# Tuning a minibinder against an Oceanospirillaceae dehydrogenase

The target is a protein from Oceanospirillaceae annotated as a dehydrogenase, possibly just one domain of the enzyme. The binding site is a patch of helices and loops that mixes aromatic and aliphatic side chains with several acidic ones.

Target sequence: MVDHLNHFEFHINLLKSSFNRLLKQPPFNGKEMLQDDQDFLAELVVLVKALENGEDDALYVGQEMIARLIRGYPHLVPLIDRDLFWFFGGDCLHHMPDEEIELFQQLDELRYVSESKGEIFNLEETRARLFKLH

Starting minibinder, 73 residues: MDRALELLRDLFNDPIFYYFEDYIRRYINSPRGRRRLRVYARQLVRRFAEKTGRYSYEEVLEVIEILLDLIFG

The binder initially meets the site with its second and third helices. Helix 2 runs past the target's Asp57, Tyr60, Asp91 and His94, while helix 3 reaches Leu59, Trp86, Phe87, Leu93, Asp98, Ile101 and Tyr112. Each mutant is built on, and compared with, the best design so far, called the current lead.

Every structure here, and every verdict on whether a change raises, lowers or preserves binding, is computed rather than measured.

## Y27F/R36Y/R47H

Relative to the starting design, Y27F/R36Y/R47H makes the predicted interaction weaker. Phe27 lacks the hydroxyl that hydrogen-bonded to the target's Asp91. Tyr36 keeps the arginine's packing, but gives up backbone hydrogen bonds to the target's Leu93 and Met96 and trades a salt bridge with Asp98 for a hydrogen bond. His47 loses the bond to the target's Phe87 backbone. Any of these polar losses could be responsible.

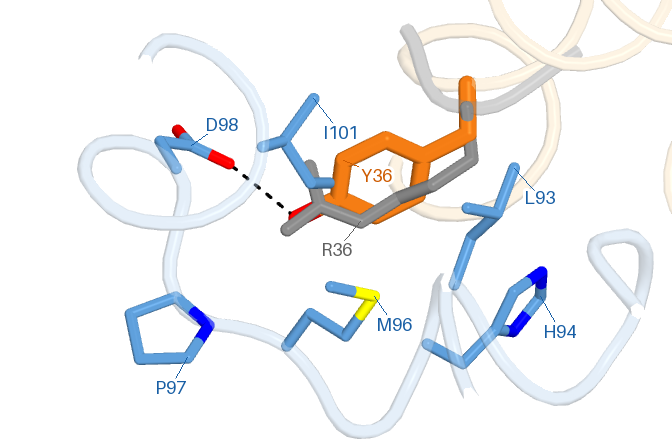
R36Y near Leu93, His94, Met96, Asp98 and Ile101, with the old side chain gray, the new one orange and target residues blue. Throughout, dashed lines are the polar contacts of just the one model drawn; the text goes by what most predictions agree on, which may be fewer bonds.

## E58D

Introduced into the current lead, E58D produces no net change in predicted binding. Neither the glutamate nor the shorter aspartate at this helix 4 position makes steady contact with the target, so the lead stands.

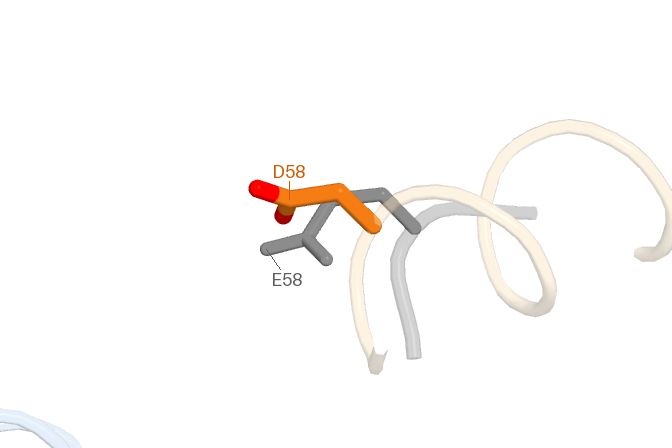
E58D, with no target residue close enough to draw.

## V39T

The predicted affinity conferred by V39T trails that of the current lead. The binder's Val39, on helix 3, sits against the target's Trp86, Leu93 and Ile101. Threonine swaps a methyl for a hydroxyl and loses touch with Ile101. A polar group may be a poorer match for this greasy patch.

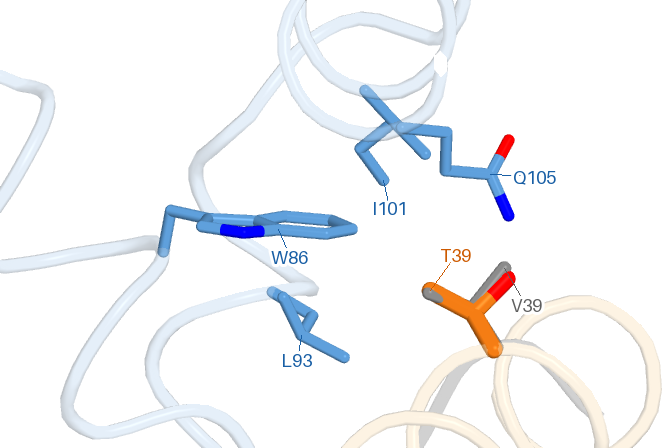
V39T beside the target's Trp86, Leu93, Ile101 and Gln105.

## Y27H

Y27H likely makes a tighter binder, and it becomes the current lead. Like tyrosine, histidine at this helix 2 position hydrogen-bonds to the target's Asp91 and rests against His94, though it no longer packs on Asp91. Elsewhere, the binder's Val39 reaches the target's Gln105. The smaller ring may suit the space better, but the contacts offer no clear explanation.

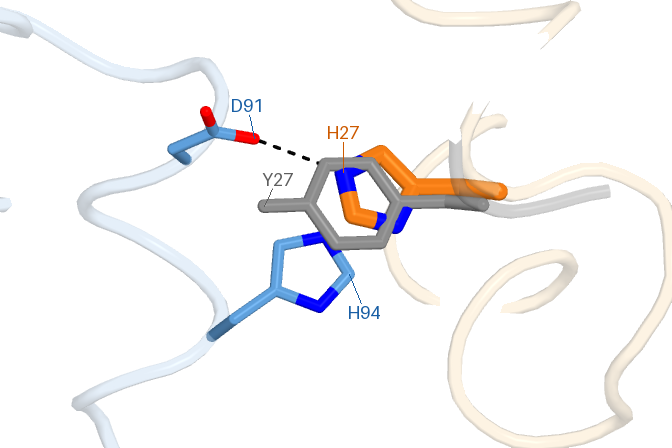
Y27H beside the target's Asp91 and His94.

## Y19H/R36K/E50D

Carrying Y19H/R36K/E50D, the binder is impaired in predicted binding. His19 stays against the target's Tyr60 and hydrogen-bonds to Asp57 instead of packing on it. Lys36 reproduces the arginine's contacts, and Asp50 withdraws a negative charge from near the target's Glu115. None of that looks harmful. The binder's Arg32 does lose its bond to the target's His94 backbone, but the cause remains unclear.

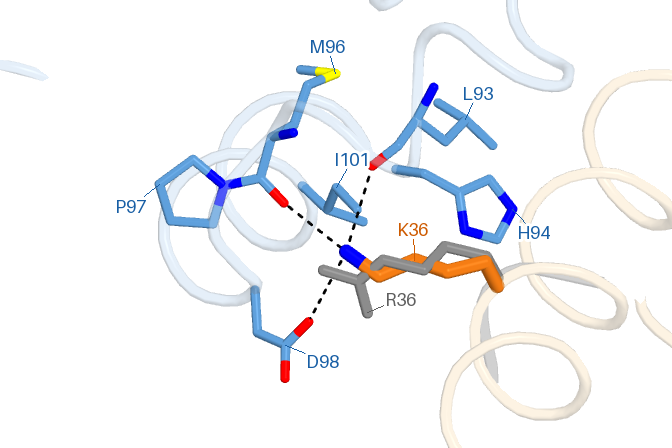
R36K among the target's Leu93, His94, Met96, Asp98 and Ile101.

## I16M

Following I16M, the binder is expected to hold the target about as tightly as the current lead does. In this setting, neither isoleucine nor methionine at position 16 of helix 2 makes steady contact with the target. The change is not kept.

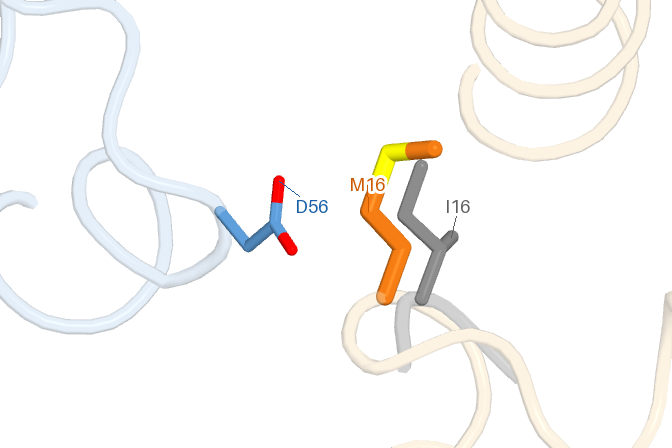
I16M near the target's Asp56.

## V39T with His27 in place

Relative to the current lead, V39T makes the modelled interaction weaker. Threonine keeps the valine's contacts with the target's Trp86, Leu93 and Gln105, but Ile101 again slips out of reach. The histidine at binder position 27 does not offset the cost, and valine stays.

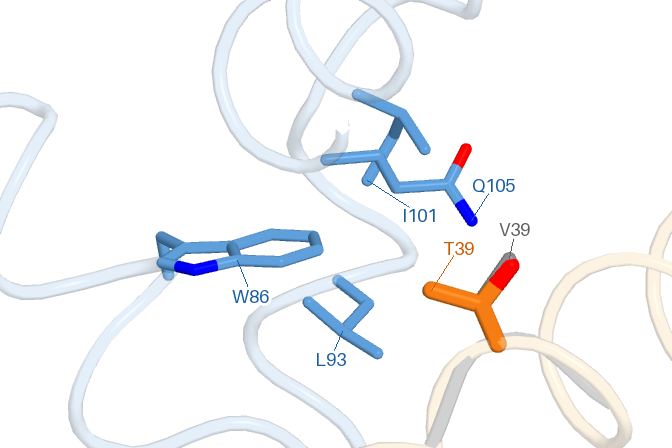
V39T in the His27 binder, with the target's Trp86, Leu93, Ile101 and Gln105.

## Y19F

Y19F produces no net change in computed binding and is set aside. Without its hydroxyl, this helix 2 residue leaves the target's Asp57 but still lies against Tyr60. That suggests the hydroxyl and the Asp57 contact contribute little.

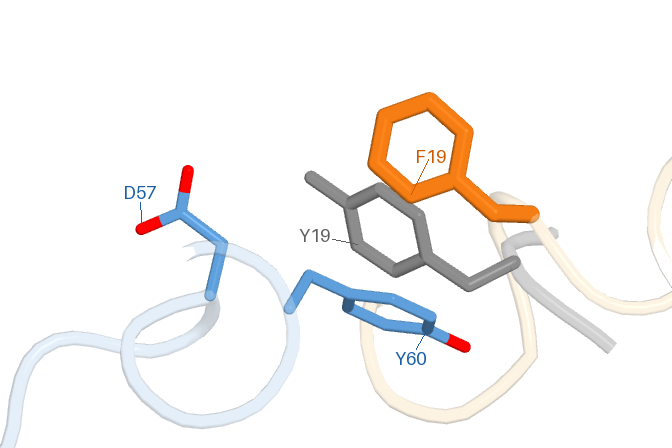
Y19F beside the target's Asp57 and Tyr60.

## R47K

The affinity predicted for R47K falls short of the current lead's. On helix 3, the binder's Arg47 packs against the target's Leu59 and hydrogen-bonds to the backbone of Phe87. Lysine preserves the charge and the packing but drops the bond, which the earlier histidine also missed. That bond is the likely source of the difference.

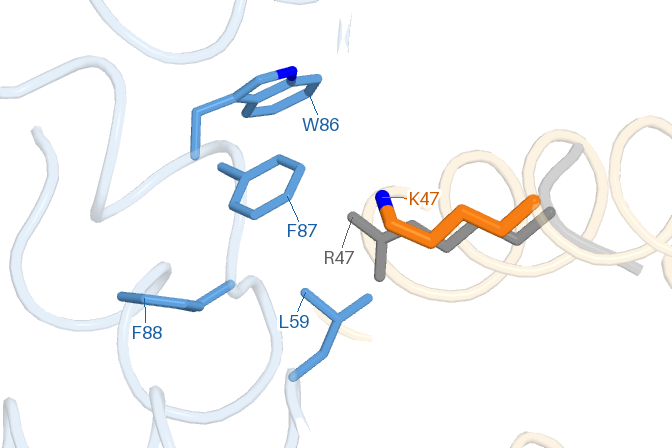
R47K near the target's Leu59, Trp86, Phe87 and Phe88.

## P15K

P15K likely tightens binding and is carried forward. The proline on helix 2 touched the target's Asp56, whereas lysine lies along Asp57 and forms a salt bridge with it. A positive charge is a natural partner for this acidic loop. Other binder residues settle in too, Arg47 against the target's Phe87 and Tyr57 against Val113, so the gain may extend beyond the ion pair.

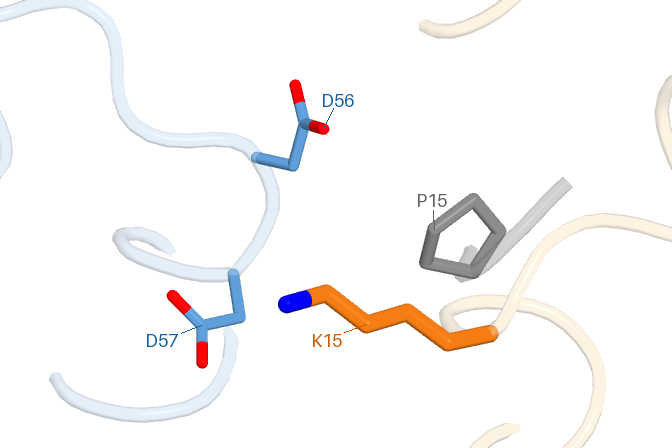
P15K beside the target's Asp56 and Asp57.

## R3L/A41G/L70I

With R3L/A41G/L70I, the binder is impaired in modelled binding compared with the current lead. These positions, on helices 1, 3 and 4, make no steady target contact before or after, although the binder's Glu50 comes away from the target's Tyr112. The cost may lie in the binder's own fold, since glycine tends to destabilize helices, but no change is tested alone.

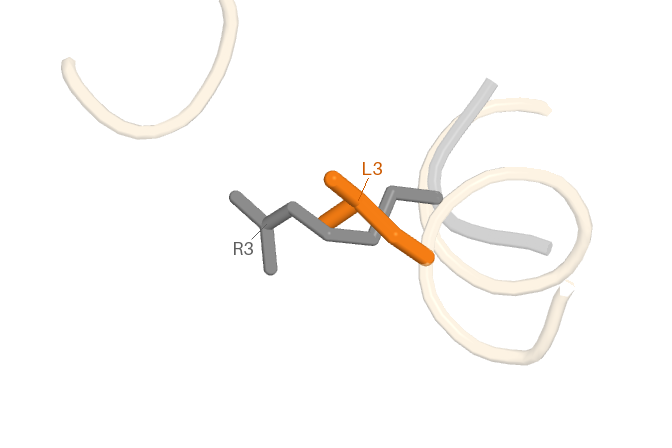
R3L, with the old binder laid onto the new pose and no target residue close enough to draw.

## I16M/V39T/R46H

Following I16M/V39T/R46H, the binder is predicted to grip the target more tightly, and this mutant becomes the current lead. Where Ile16 only grazed the target's Asp56, Met16 spreads across Asp57, Leu59 and Tyr60. Thr39 keeps only Trp86, letting go of Leu93 and Ile101. On helix 3, His46 stays against the target's Tyr112 but gives up the arginine's salt bridge to Glu109.

On their own in earlier leads, I16M was neutral and V39T unfavorable, so context appears to matter. Methionine now has lysine rather than proline as its neighbor, which may help it reach the target. Still, this mutant cannot apportion the credit.

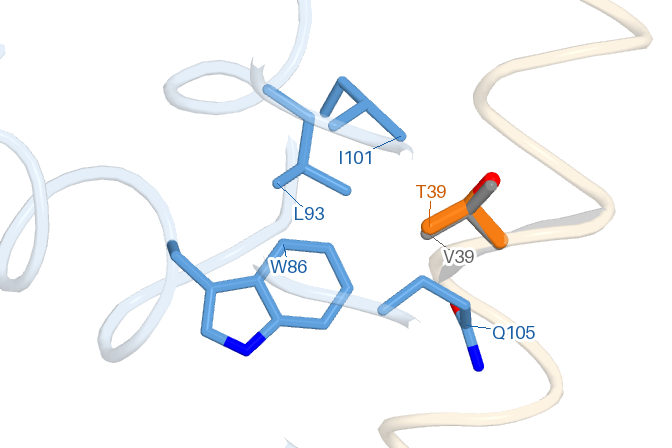
V39T, part of I16M/V39T/R46H, with the target's Trp86, Leu93, Ile101 and Gln105.

## R35G

Relative to the current lead, R35G leaves the predicted interaction neither stronger nor weaker, and it is not adopted. Glycine removes a salt bridge from helix 3 to the target's Asp98. That pairing may be dispensable because the binder's Arg36 engages the same aspartate.

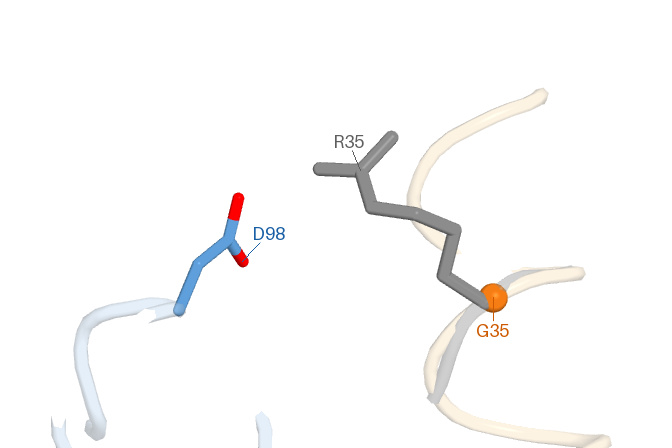
R35G near the target's Asp98.

## M16A

Introduced into the current lead, M16A produces a loss in predicted binding. Alanine is too short to cover the target's Asp57, Leu59 and Tyr60, and only brushes the tyrosine. The binder's Lys15 also parts from Asp57. This single change supports the idea that methionine supplies useful packing in the present lead.

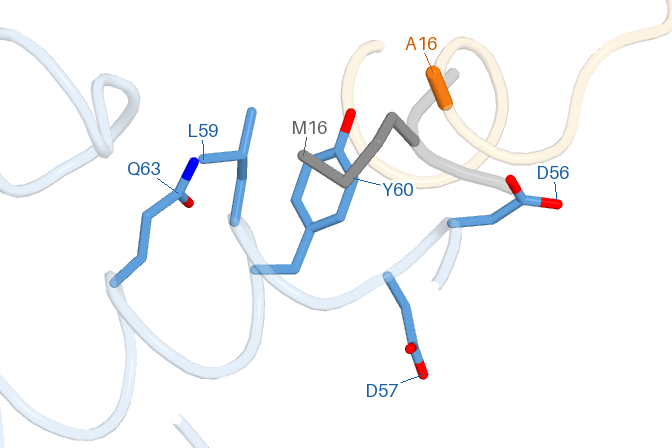
M16A near the target's Asp56, Asp57, Leu59, Tyr60 and Gln63.

## T39F

The computed affinity with T39F about equals that of the current lead, so threonine stays. Phenylalanine keeps the target's Trp86 and extends to Ile101, Glu102 and Gln105. Regaining Ile101 is thus not enough to help. The bulky ring may pay for lying against polar side chains, or position 39 may matter less in this lead.

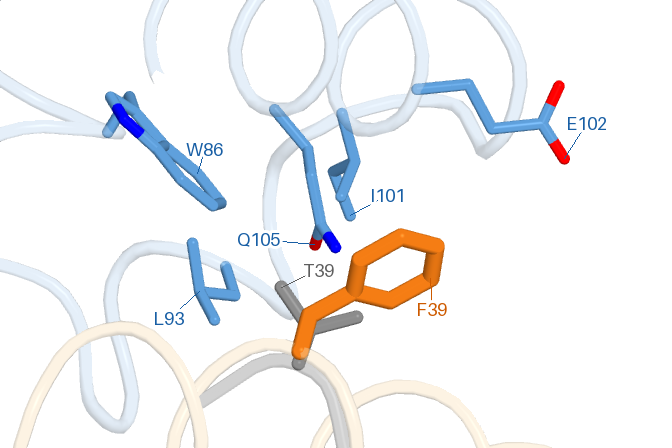
T39F among the target's Trp86, Leu93, Ile101, Glu102 and Gln105.

## R47Q

R47Q likely makes the binder neither tighter nor looser, and the lead is unchanged. Glutamine retains the hydrogen bond to the target's Phe87 backbone, shifts its packing from Phe87 to Leu59, and removes a positive charge from near Arg111. Lysine kept the charge without the bond and fared worse, so the bond appears to be what counts.

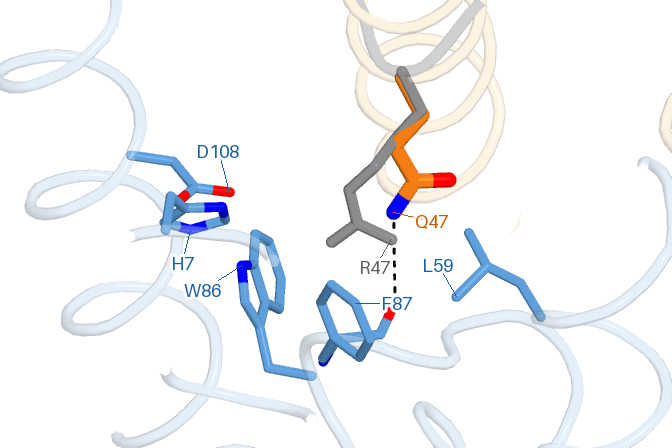
R47Q near the target's His7, Leu59, Trp86, Phe87 and Asp108.

## Q43L/R47A/E50Y

Carrying Q43L/R47A/E50Y, the binder falls behind the current lead in predicted binding. All three changes lie on helix 3. Leu43 packs on the target's Trp86 and Leu93 but cannot make glutamine's hydrogen bond to the Trp86 backbone. Ala47 forfeits the Phe87 bond. Tyr50 exchanges a salt bridge with the target's Arg111 for contacts with Asn6 and Phe8. The lost backbone bonds are plausible culprits, though their effects cannot be separated from the rest.

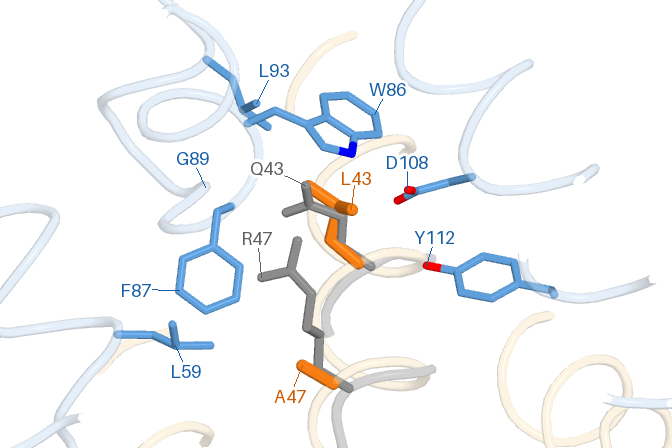
Q43L and R47A near the target's Leu59, Trp86, Phe87, Leu93 and Tyr112.

## K15R

Following K15R, the binder is expected to bind about as tightly as the current lead. By now Lys15 rests on the target's Asp57 without a salt bridge. Arginine restores that ion pair and touches Asp56, to no net benefit. Either long, basic side chain seems to serve, and lysine stays.

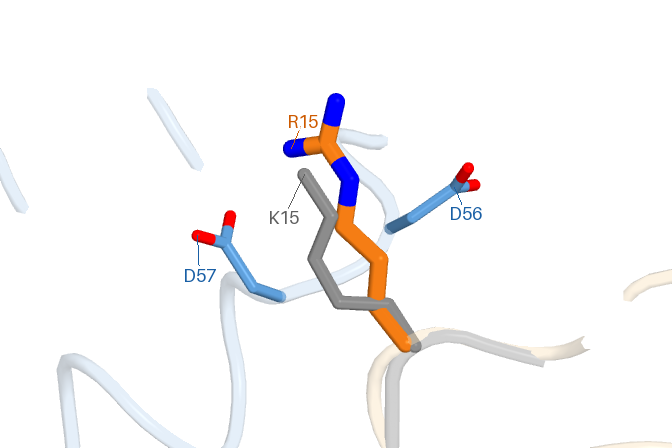
K15R beside the target's Asp56 and Asp57.

## The final design

The best design combines P15K/I16M/Y27H/V39T/R46H. Its predicted binding is far better than the starting design's, and its interface is modelled with confidence.

Final sequence: MDRALELLRDLFNDKMFYYFEDYIRRHINSPRGRRRLRTYARQLVHRFAEKTGRYSYEEVLEVIEILLDLIFG

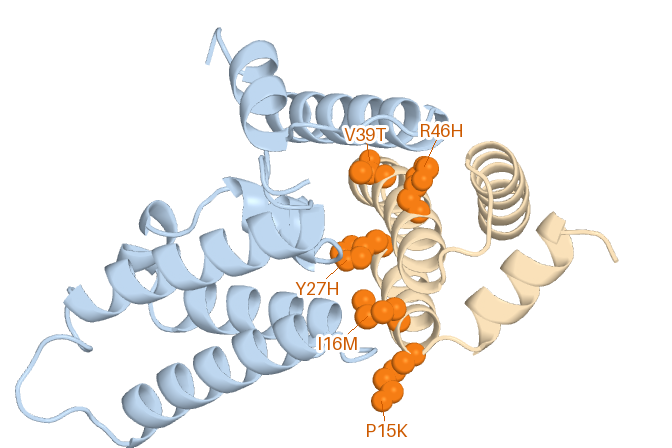
The final complex, with the target pale blue, the binder pale orange and the side chains that differ from the start as orange spheres.

## What this target wants

On helix 2, the predictions favor lysine or arginine at binder position 15, facing the target's Asp56 and Asp57. Alongside that lysine, they favor methionine over alanine at 16, covering the target's Leu59 and Tyr60. Binder position 19 accepts tyrosine or phenylalanine, and histidine is preferred over tyrosine at 27, beside the target's Asp91 and His94.

On helix 3, the clearest preference is for a side chain at 47, arginine or glutamine, that hydrogen-bonds to the target's Phe87 backbone. The binder's Arg36 and Gln43 also bind target backbone and look worth keeping, although they were changed only in combinations. Its Tyr23, Arg26, Arg32 and Tyr40 contribute polar contacts but remain untested. Binder position 39 depends on context: valine beats threonine in earlier leads, while threonine and phenylalanine tie in the final one.

The predictions argue against giving up backbone hydrogen bonds, trimming Met16, or assuming that changes away from the interface are free. Nor do they reward every contact, since removing the salt bridge at binder position 35 or restoring the one at 15 makes little difference to modelled binding.